# Mutating a minibinder against the glycine cleavage system transcriptional repressor

The target is the bacterial glycine cleavage system transcriptional repressor: MKSFLISVLGDDKSGLVDGLSKIIVANNGDWIESNMSSFEGKFAGILKVNVPSSNAAKLKKELTSSTLGLQIACEETKPVDELNNVMSYNIELIGQNHVGIINKLSHVLADELEANVEELKTEIIDASMSGEQLFKAQINLHLPNSLDENLIRDKLEQIADEMMVEIYSYES

The starting binder is: SLRRISEALSRWLAELEELAREKGLSPSETARLQSAFSNVGFFLAQHLPGDDEAIERLADEFGRDIIEAFARQ

Folding the sequences together gives this model.
Amino acid sequence: MKSFLISVLGDDKSGLVDGLSKIIVANNGDWIESNMSSFEGKFAGILKVNVPSSNAAKLKKELTSSTLGLQIACEETKPVDELNNVMSYNIELIGQNHVGIINKLSHVLADELEANVEELKTEIIDASMSGEQLFKAQINLHLPNSLDENLIRDKLEQIADEMMVEIYSYES
Amino acid sequence: SLRRISEALSRWLAELEELAREKGLSPSETARLQSAFSNVGFFLAQHLPGDDEAIERLADEFGRDIIEAFARQ
Repeated sequence: MKSFLISVLGDDKSGLVDGLSKIIVANNGDWIESNMSSFEGKFAGILKVNVPSSNAAKLKKELTSSTLGLQIACEETKPVDELNNVMSYNIELIGQNHVGIINKLSHVLADELEANVEELKTEIIDASMSGEQLFKAQINLHLPNSLDENLIRDKLEQIADEMMVEIYSYES
Repeated sequence: SLRRISEALSRWLAELEELAREKGLSPSETARLQSAFSNVGFFLAQHLPGDDEAIERLADEFGRDIIEAFARQ
């Protein structure tokens, strides 16, 4: 088995995900996880695929020679070790958007919390009552030690004024 | 790691903001574009195994390719 990160970029049109899935399945591959977005007529994303080692070269060739109209790059990855004795946290934050908020969030997670981030997704939401934009983030992370949830909340709430943070913790 | 992607994102988000302004996008449209772009970067951070130089090259090349593709529109 080999694991790949596959970047895709092209004009947005219907059937791209289906077309990519068919090529992967035809090579006995598994679509493990992906993050894909469509904005301003473009389709861009990255997906993680596992494939039998005997089919890896064929998969790469079929992806890059496909008629999907996508610019594709494939990079083989190494397996990520599972963490032991960790607390898992689901975090939702929402607050007023401001310039640099994404940079502040990523800095807190990487440098101040030193978190192992399992998932991080951001979204801009129109606030219907105020007409202002809200910033929302959904975060799944693991910490090697059980940190005080109040510390996590305090660090995240300092990203912007009026930031609301909800934390759900569980054993993984 | 998220640290490496975060550092690269700072450059790319600034470039993307400038390009969005040149193309006449509203602040709202620009923020949405930056969010979508950053989500791709965060996905890379989730799957980069430490200091894998090949993965870091993918992250740098893909960010540049997205910005270039948007610039051509």

Every structure and binding effect described here is predicted by computer rather than measured.

## Candidate 1

Would mutating the binder's Phe43 to Asp leave it binding any differently from the starting design?

Yes, far more weakly, by prediction. Phe43, in helix 2, lies against the target's strand residues Glu33, Ser34, Asn35, Ile46 and Leu47. With Asp, no reliable bound arrangement emerges, probably because a broad nonpolar ring gives way to a small negative group near the target's Glu33. The starting design remains the running best.

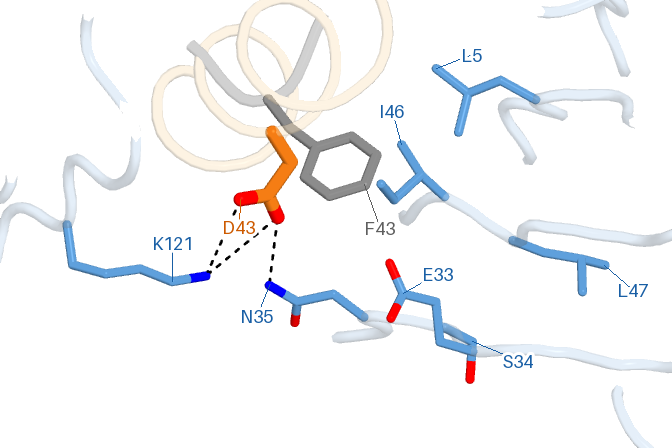
Phe43 to Asp, with the old side chain gray, the new one orange and target residues, including Glu33, Asn35 and Ile46, blue. Only one of the repeated predictions is pictured each time, with dashes for its possible hydrogen bonds; the text goes by what most predictions agree on, which may be fewer bonds.

## Candidate 2

What consequence do Asn39 to Glu and His47 to Arg have for binding?

Predicted binding becomes much weaker. In helix 2, Asn39 hydrogen-bonds to the target's Thr122, while His47 rests on target Leu5 and Lys48 and hydrogen-bonds to Glu33. The mutant cannot be placed with confidence. Either longer, charged side chain may fit poorly, and neither is kept.

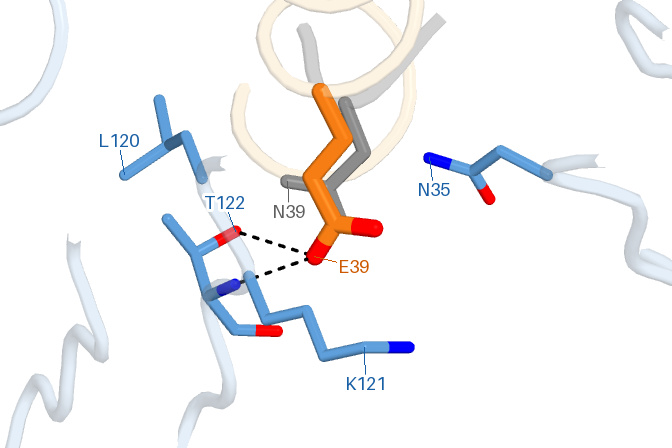
Asn39 to Glu beside the target's Asn35, Leu120, Lys121 and Thr122.

## Candidate 3

Would combining Ala31 to Gln, His47 to Glu and Ala54 to Tyr hurt the binder's grip?

Yes, the modelled grip weakens greatly, leaving no dependable complex. Ala31 in helix 2 touches the target's Ile124, and Ala54 in helix 3 only grazes its Glu75. Replacing His47 with Glu would put an acid beside the target's Glu33. Repulsion is plausible, but so is crowding where the alanines were. The running best stands.

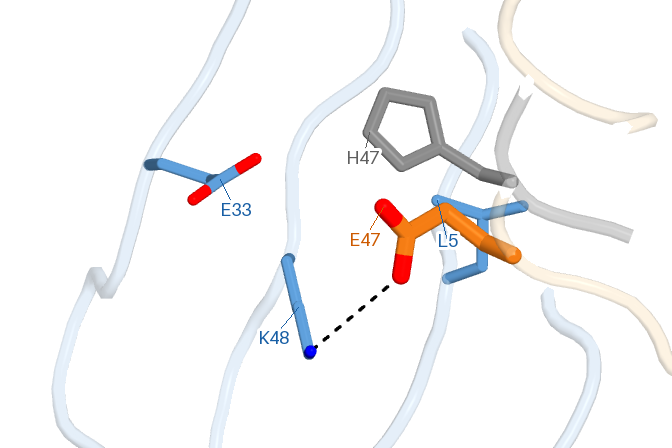
His47 to Glu with the target's Leu5, Glu33 and Lys48.

## Candidate 4

How does Leu2 to Arg look for binding?

Promising: predicted binding improves. Leu2, early in helix 1, leans on the target's helical Leu109 and Ala110. Arg instead reaches target Glu114 and hydrogen-bonds to the backbone of Ala115, suggesting that a long, positive side chain suits this acidic edge.

Elsewhere, the binder's Ser10 and Leu13 engage the target's Asn103, while the losses include the salt bridge from binder Arg3 to target Asp111. This candidate becomes the running best.

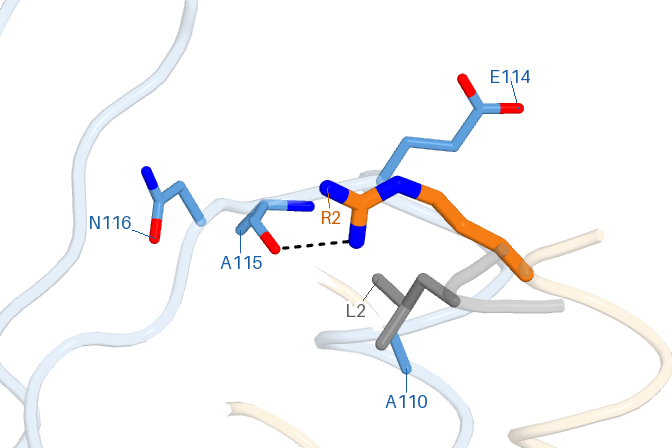
Leu2 to Arg, with the old binder laid onto the new pose, near the target's Ala110, Glu114 and Ala115.

## Candidate 5

If we introduce Ser6 to Tyr, Ser38 to Asn and Asn39 to Val, does binding go down?

Yes, it is predicted to drop sharply. In the running best, these binder residues hydrogen-bond to the target's His107, Ser106 and Leu120 backbone, respectively. Val has no polar side-chain group, and the other replacements need more room than Ser. No trustworthy complex remains to show which matters, and all are discarded.

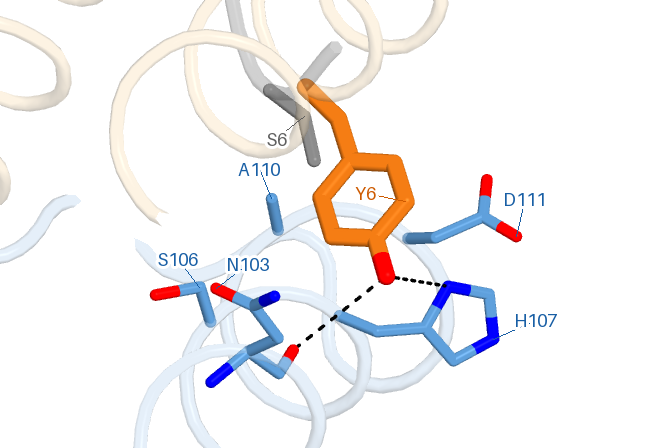
Ser6 to Tyr near the target's Ser106, His107 and Asp111.

## Candidate 6

Would you keep or drop a variant with Arg2 to Leu and Phe62 to Ile?

Drop it; computed binding suffers. Leu2 returns to the target's Leu109 and Ala110, giving up Glu114 and Ala115. In helix 3, Phe62 covers target Ser7 and Gly45, whereas Ile reaches only Ser7. Undoing the mutation from candidate 4 could explain the decline, so the cost of Ile62 itself is uncertain.

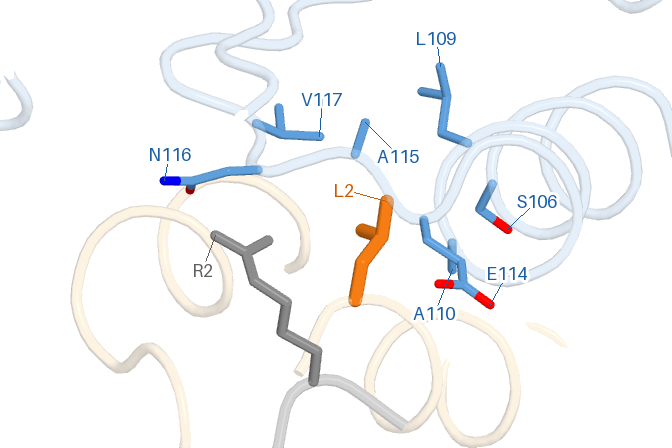
Arg2 to Leu beside the target's Leu109, Ala110, Glu114 and Ala115.

## Candidate 7

Would Val40 to Thr, Phe42 to Ser and Gln46 to Leu leave the binder binding any differently from the running best?

Yes, it is expected to bind far more weakly. Along helix 2, Val40 meets target Ile46, Phe42 fits among target Ser106, Leu109, Ala110, Val117 and Leu120, and Gln46 hydrogen-bonds to target Asn116 and the Val117 backbone. The mutant finds no convincing placement. Removing the ring from a largely nonpolar pocket is a likely cause, though the other mutations may contribute. None is carried forward.

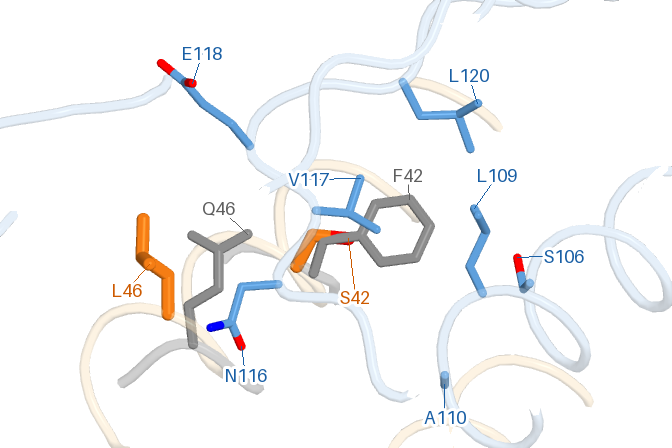
Phe42 to Ser and Gln46 to Leu among the target's Leu109, Asn116, Val117 and Leu120.

## Candidate 8

What do Ala31 to Phe and Phe43 to Asp do to binding?

Modelled binding becomes much weaker. Ala31 sits close against the target's Thr122 and Ile124, and Phe43 spans its strands, here including Leu5 and Lys48. The mutant's position on the target is unresolved. Asp43 alone is very damaging in candidate 1, so this says little about Phe31. The running best is unchanged.

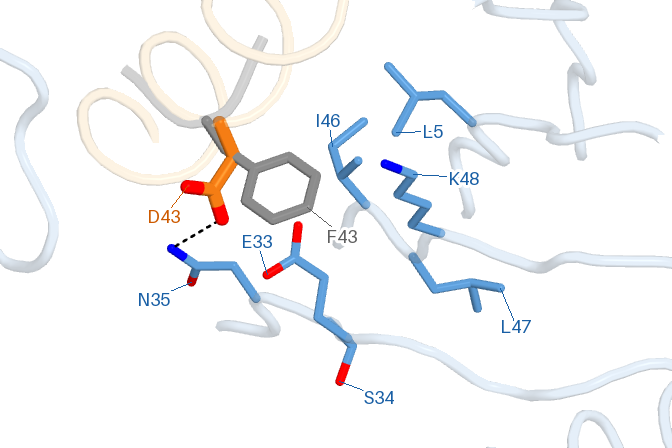
Phe43 to Asp against the target's Leu5, Glu33, Ile46 and Lys48.

## Candidate 9

Would the Ser35 to Leu variant hurt the binder's grip on the target?

Yes, it is predicted to weaken binding severely. Ser35, midway along helix 2, nestles against the target's Leu120 and Thr122 and hydrogen-bonds to the latter. Leu alone is enough to leave no credible complex. The site probably needs a small side chain, a hydroxyl or both, and Ser stays.

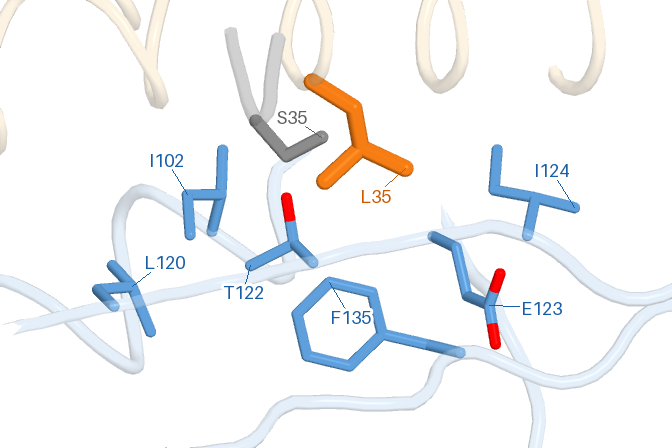
Ser35 to Leu near the target's Ile102, Leu120 and Thr122.

## Candidate 10

How do Ser6 to Arg and Leu44 to Ala look for binding?

Encouraging: computed binding improves. Ser6 in helix 1 hydrogen-bonds to the target's His107, whereas Arg lies along His107 and forms a salt bridge with target Asp111. In helix 2, Leu44 presses on target Ile46, which Ala only brushes. The new charge pair is an appealing explanation, but trimming Leu44 may also help the helix settle. Both mutations enter the running best.

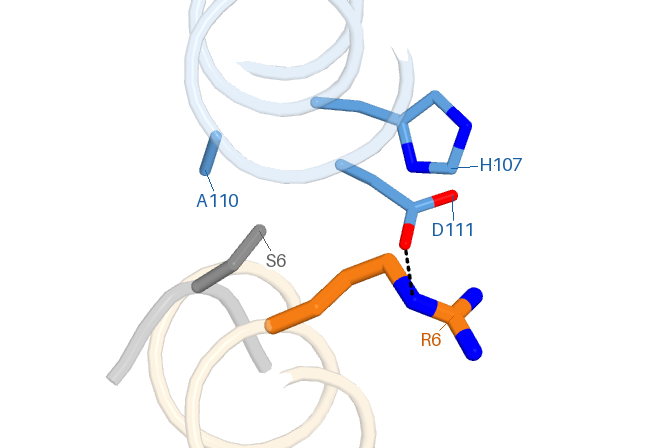
Ser6 to Arg with the target's His107, Ala110 and Asp111.

## Candidate 11

If we introduce Ala36 to Glu and Ser38 to Thr, does binding go down?

Yes, it falls steeply in the prediction. In helix 2, Ala36 rests against the target's Phe39, and Ser38 hydrogen-bonds to its Ser106. Glu would bring charge against an aromatic ring, while Thr keeps a hydroxyl but adds a branch. Without a reliable bound model, either could be responsible, and both are dropped.

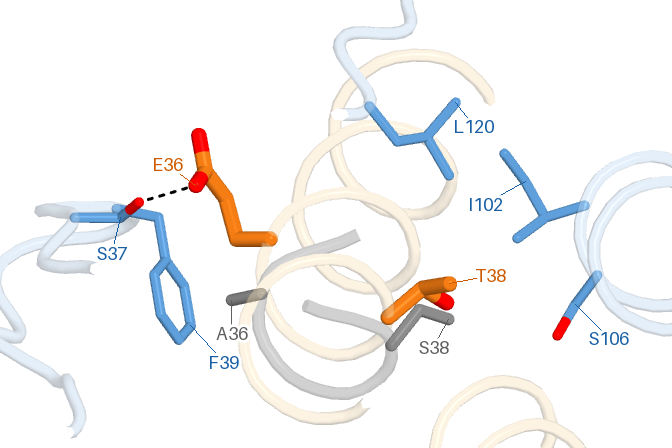
Ala36 to Glu and Ser38 to Thr near the target's Phe39, Ile102 and Ser106.

## Candidate 12

Would you keep or drop a variant with His47 to Arg, Arg57 to Asn and Arg72 to Asp?

Drop it; predicted binding suffers badly, and no well-defined complex emerges. In helix 3, Asn cannot maintain the salt bridge from Arg57 to target Glu75, although Asp72 might have relieved repulsion with target Lys42. His47, partner of the target's Glu33, is also replaced in candidates 2 and 3. That pattern suggests it matters, but it is never mutated alone.

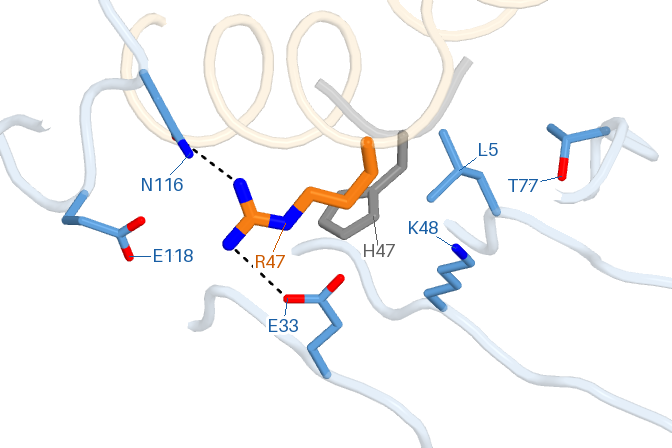
His47 to Arg beside the target's Leu5, Glu33, Lys48 and Thr77.

## Candidate 13

Would Ser28 to Glu, Ala31 to Val and Asn39 to Met leave the binder binding any differently from the running best?

Yes, more strongly, by prediction. All three lie in helix 2. Ser28 simply touches the target's Ile124, whereas Glu hydrogen-bonds to that residue's backbone and lies against target Glu123. Val31 keeps the Ile124 contact and adds the target's Ile102 and Phe135.

Met39 gives up the hydrogen bond to the target's Leu120 backbone but extends its packing to Val117 and Glu119. That bond is therefore dispensable here, and a flexible, uncharged chain may fit where Glu or branched Val might not. Credit cannot be divided, and all three join the running best.

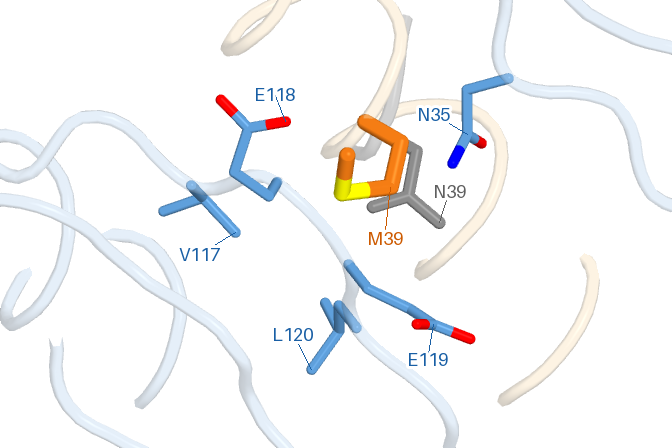
Asn39 to Met among the target's Asn35, Val117, Glu119 and Leu120.

## Candidate 14

What consequence does Ile5 to Leu have for binding?

Essentially none; modelled binding is about the same. Ile5 in helix 1 has no consistent contact with the target, while Leu reaches its Ala110. Hydrogen bonds shift elsewhere, with binder Arg2 gaining target Ala115 and Asn116 and binder Ser10 losing a bond to target Asn103. These changes may cancel, and the running best retains Ile5.

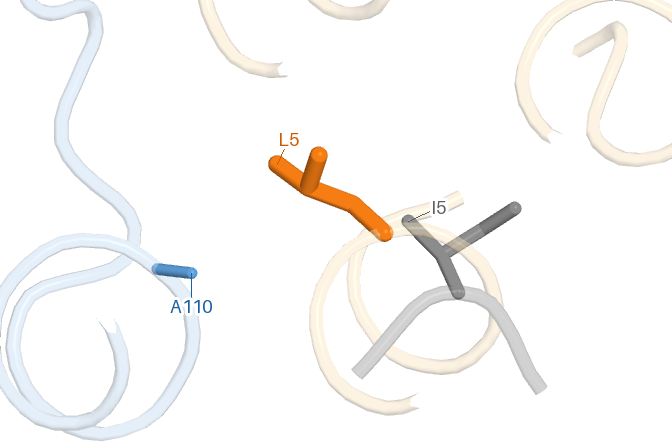
Ile5 to Leu next to the target's Ala110.

## Candidate 15

Would combining Arg2 to Ile, Arg32 to Thr and Asp65 to Tyr hurt the binder's grip?

Yes, it is expected to weaken binding greatly. Ile2 touches the target's Asp111 and Glu114 but loses Arg's hydrogen bond to the Ala110 backbone. Thr32 in helix 2 settles on target Phe39, which Arg only skims. Tyr65 in helix 3 still meets target Leu9 and Gln71 but lacks Asp's hydrogen bond to Gln71. Lost polar contacts may contribute, though they do not clearly explain so large a decline. The running best stands.

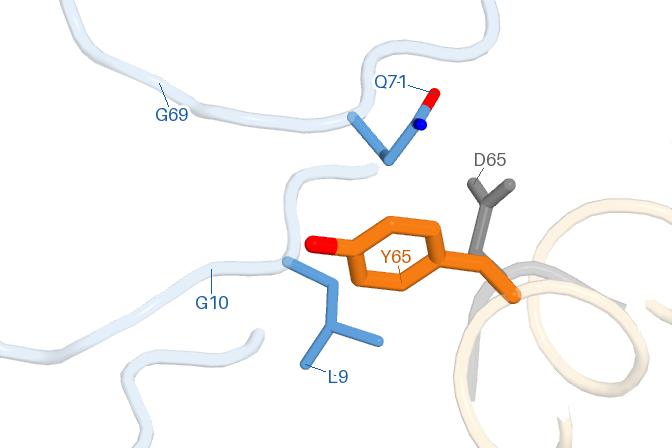
Asp65 to Tyr near the target's Leu9 and Gln71.

## What this target wants from a binder

Candidate 13 is the best overall, with predicted binding far better than the starting design's. It carries Leu2 to Arg, Ser6 to Arg, Ser28 to Glu, Ala31 to Val, Asn39 to Met and Leu44 to Ala.

Its sequence is: SRRRIREALSRWLAELEELAREKGLSPEETVRLQSAFSMVGFFAAQHLPGDDEAIERLADEFGRDIIEAFARQ

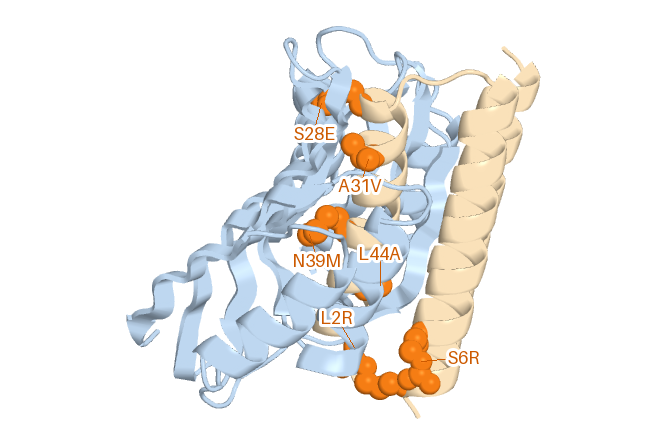
The final complex, with the target pale blue, the binder pale orange and side chains that differ from the start as orange spheres.

The predictions favor an interface centered on binder helix 2. The clearest preferences, each backed by a lone mutation, are aromatic Phe43 on the target's strands and small, polar Ser35 beside its Thr122. Combined mutations suggest keeping Phe42 in its nonpolar pocket, His47 beside target Glu33, and small residues at binder positions 36 and 38. Glu28, Val31 and Met39 are favored as a group, supplying a backbone hydrogen bond and broader nonpolar packing.

On helix 1, the predictions favor Arg2 near the target's acidic edge and, tested together with Ala44, Arg6 opposite target Asp111. On helix 3, they tentatively support Arg57 and Asp65 as polar partners for target Glu75 and Gln71.

They argue against Asp at binder position 43 and Leu at 35. Less certainly, they also disfavor shrinking Phe42, replacing His47 with a charged residue, or enlarging Ala36 and Ser38.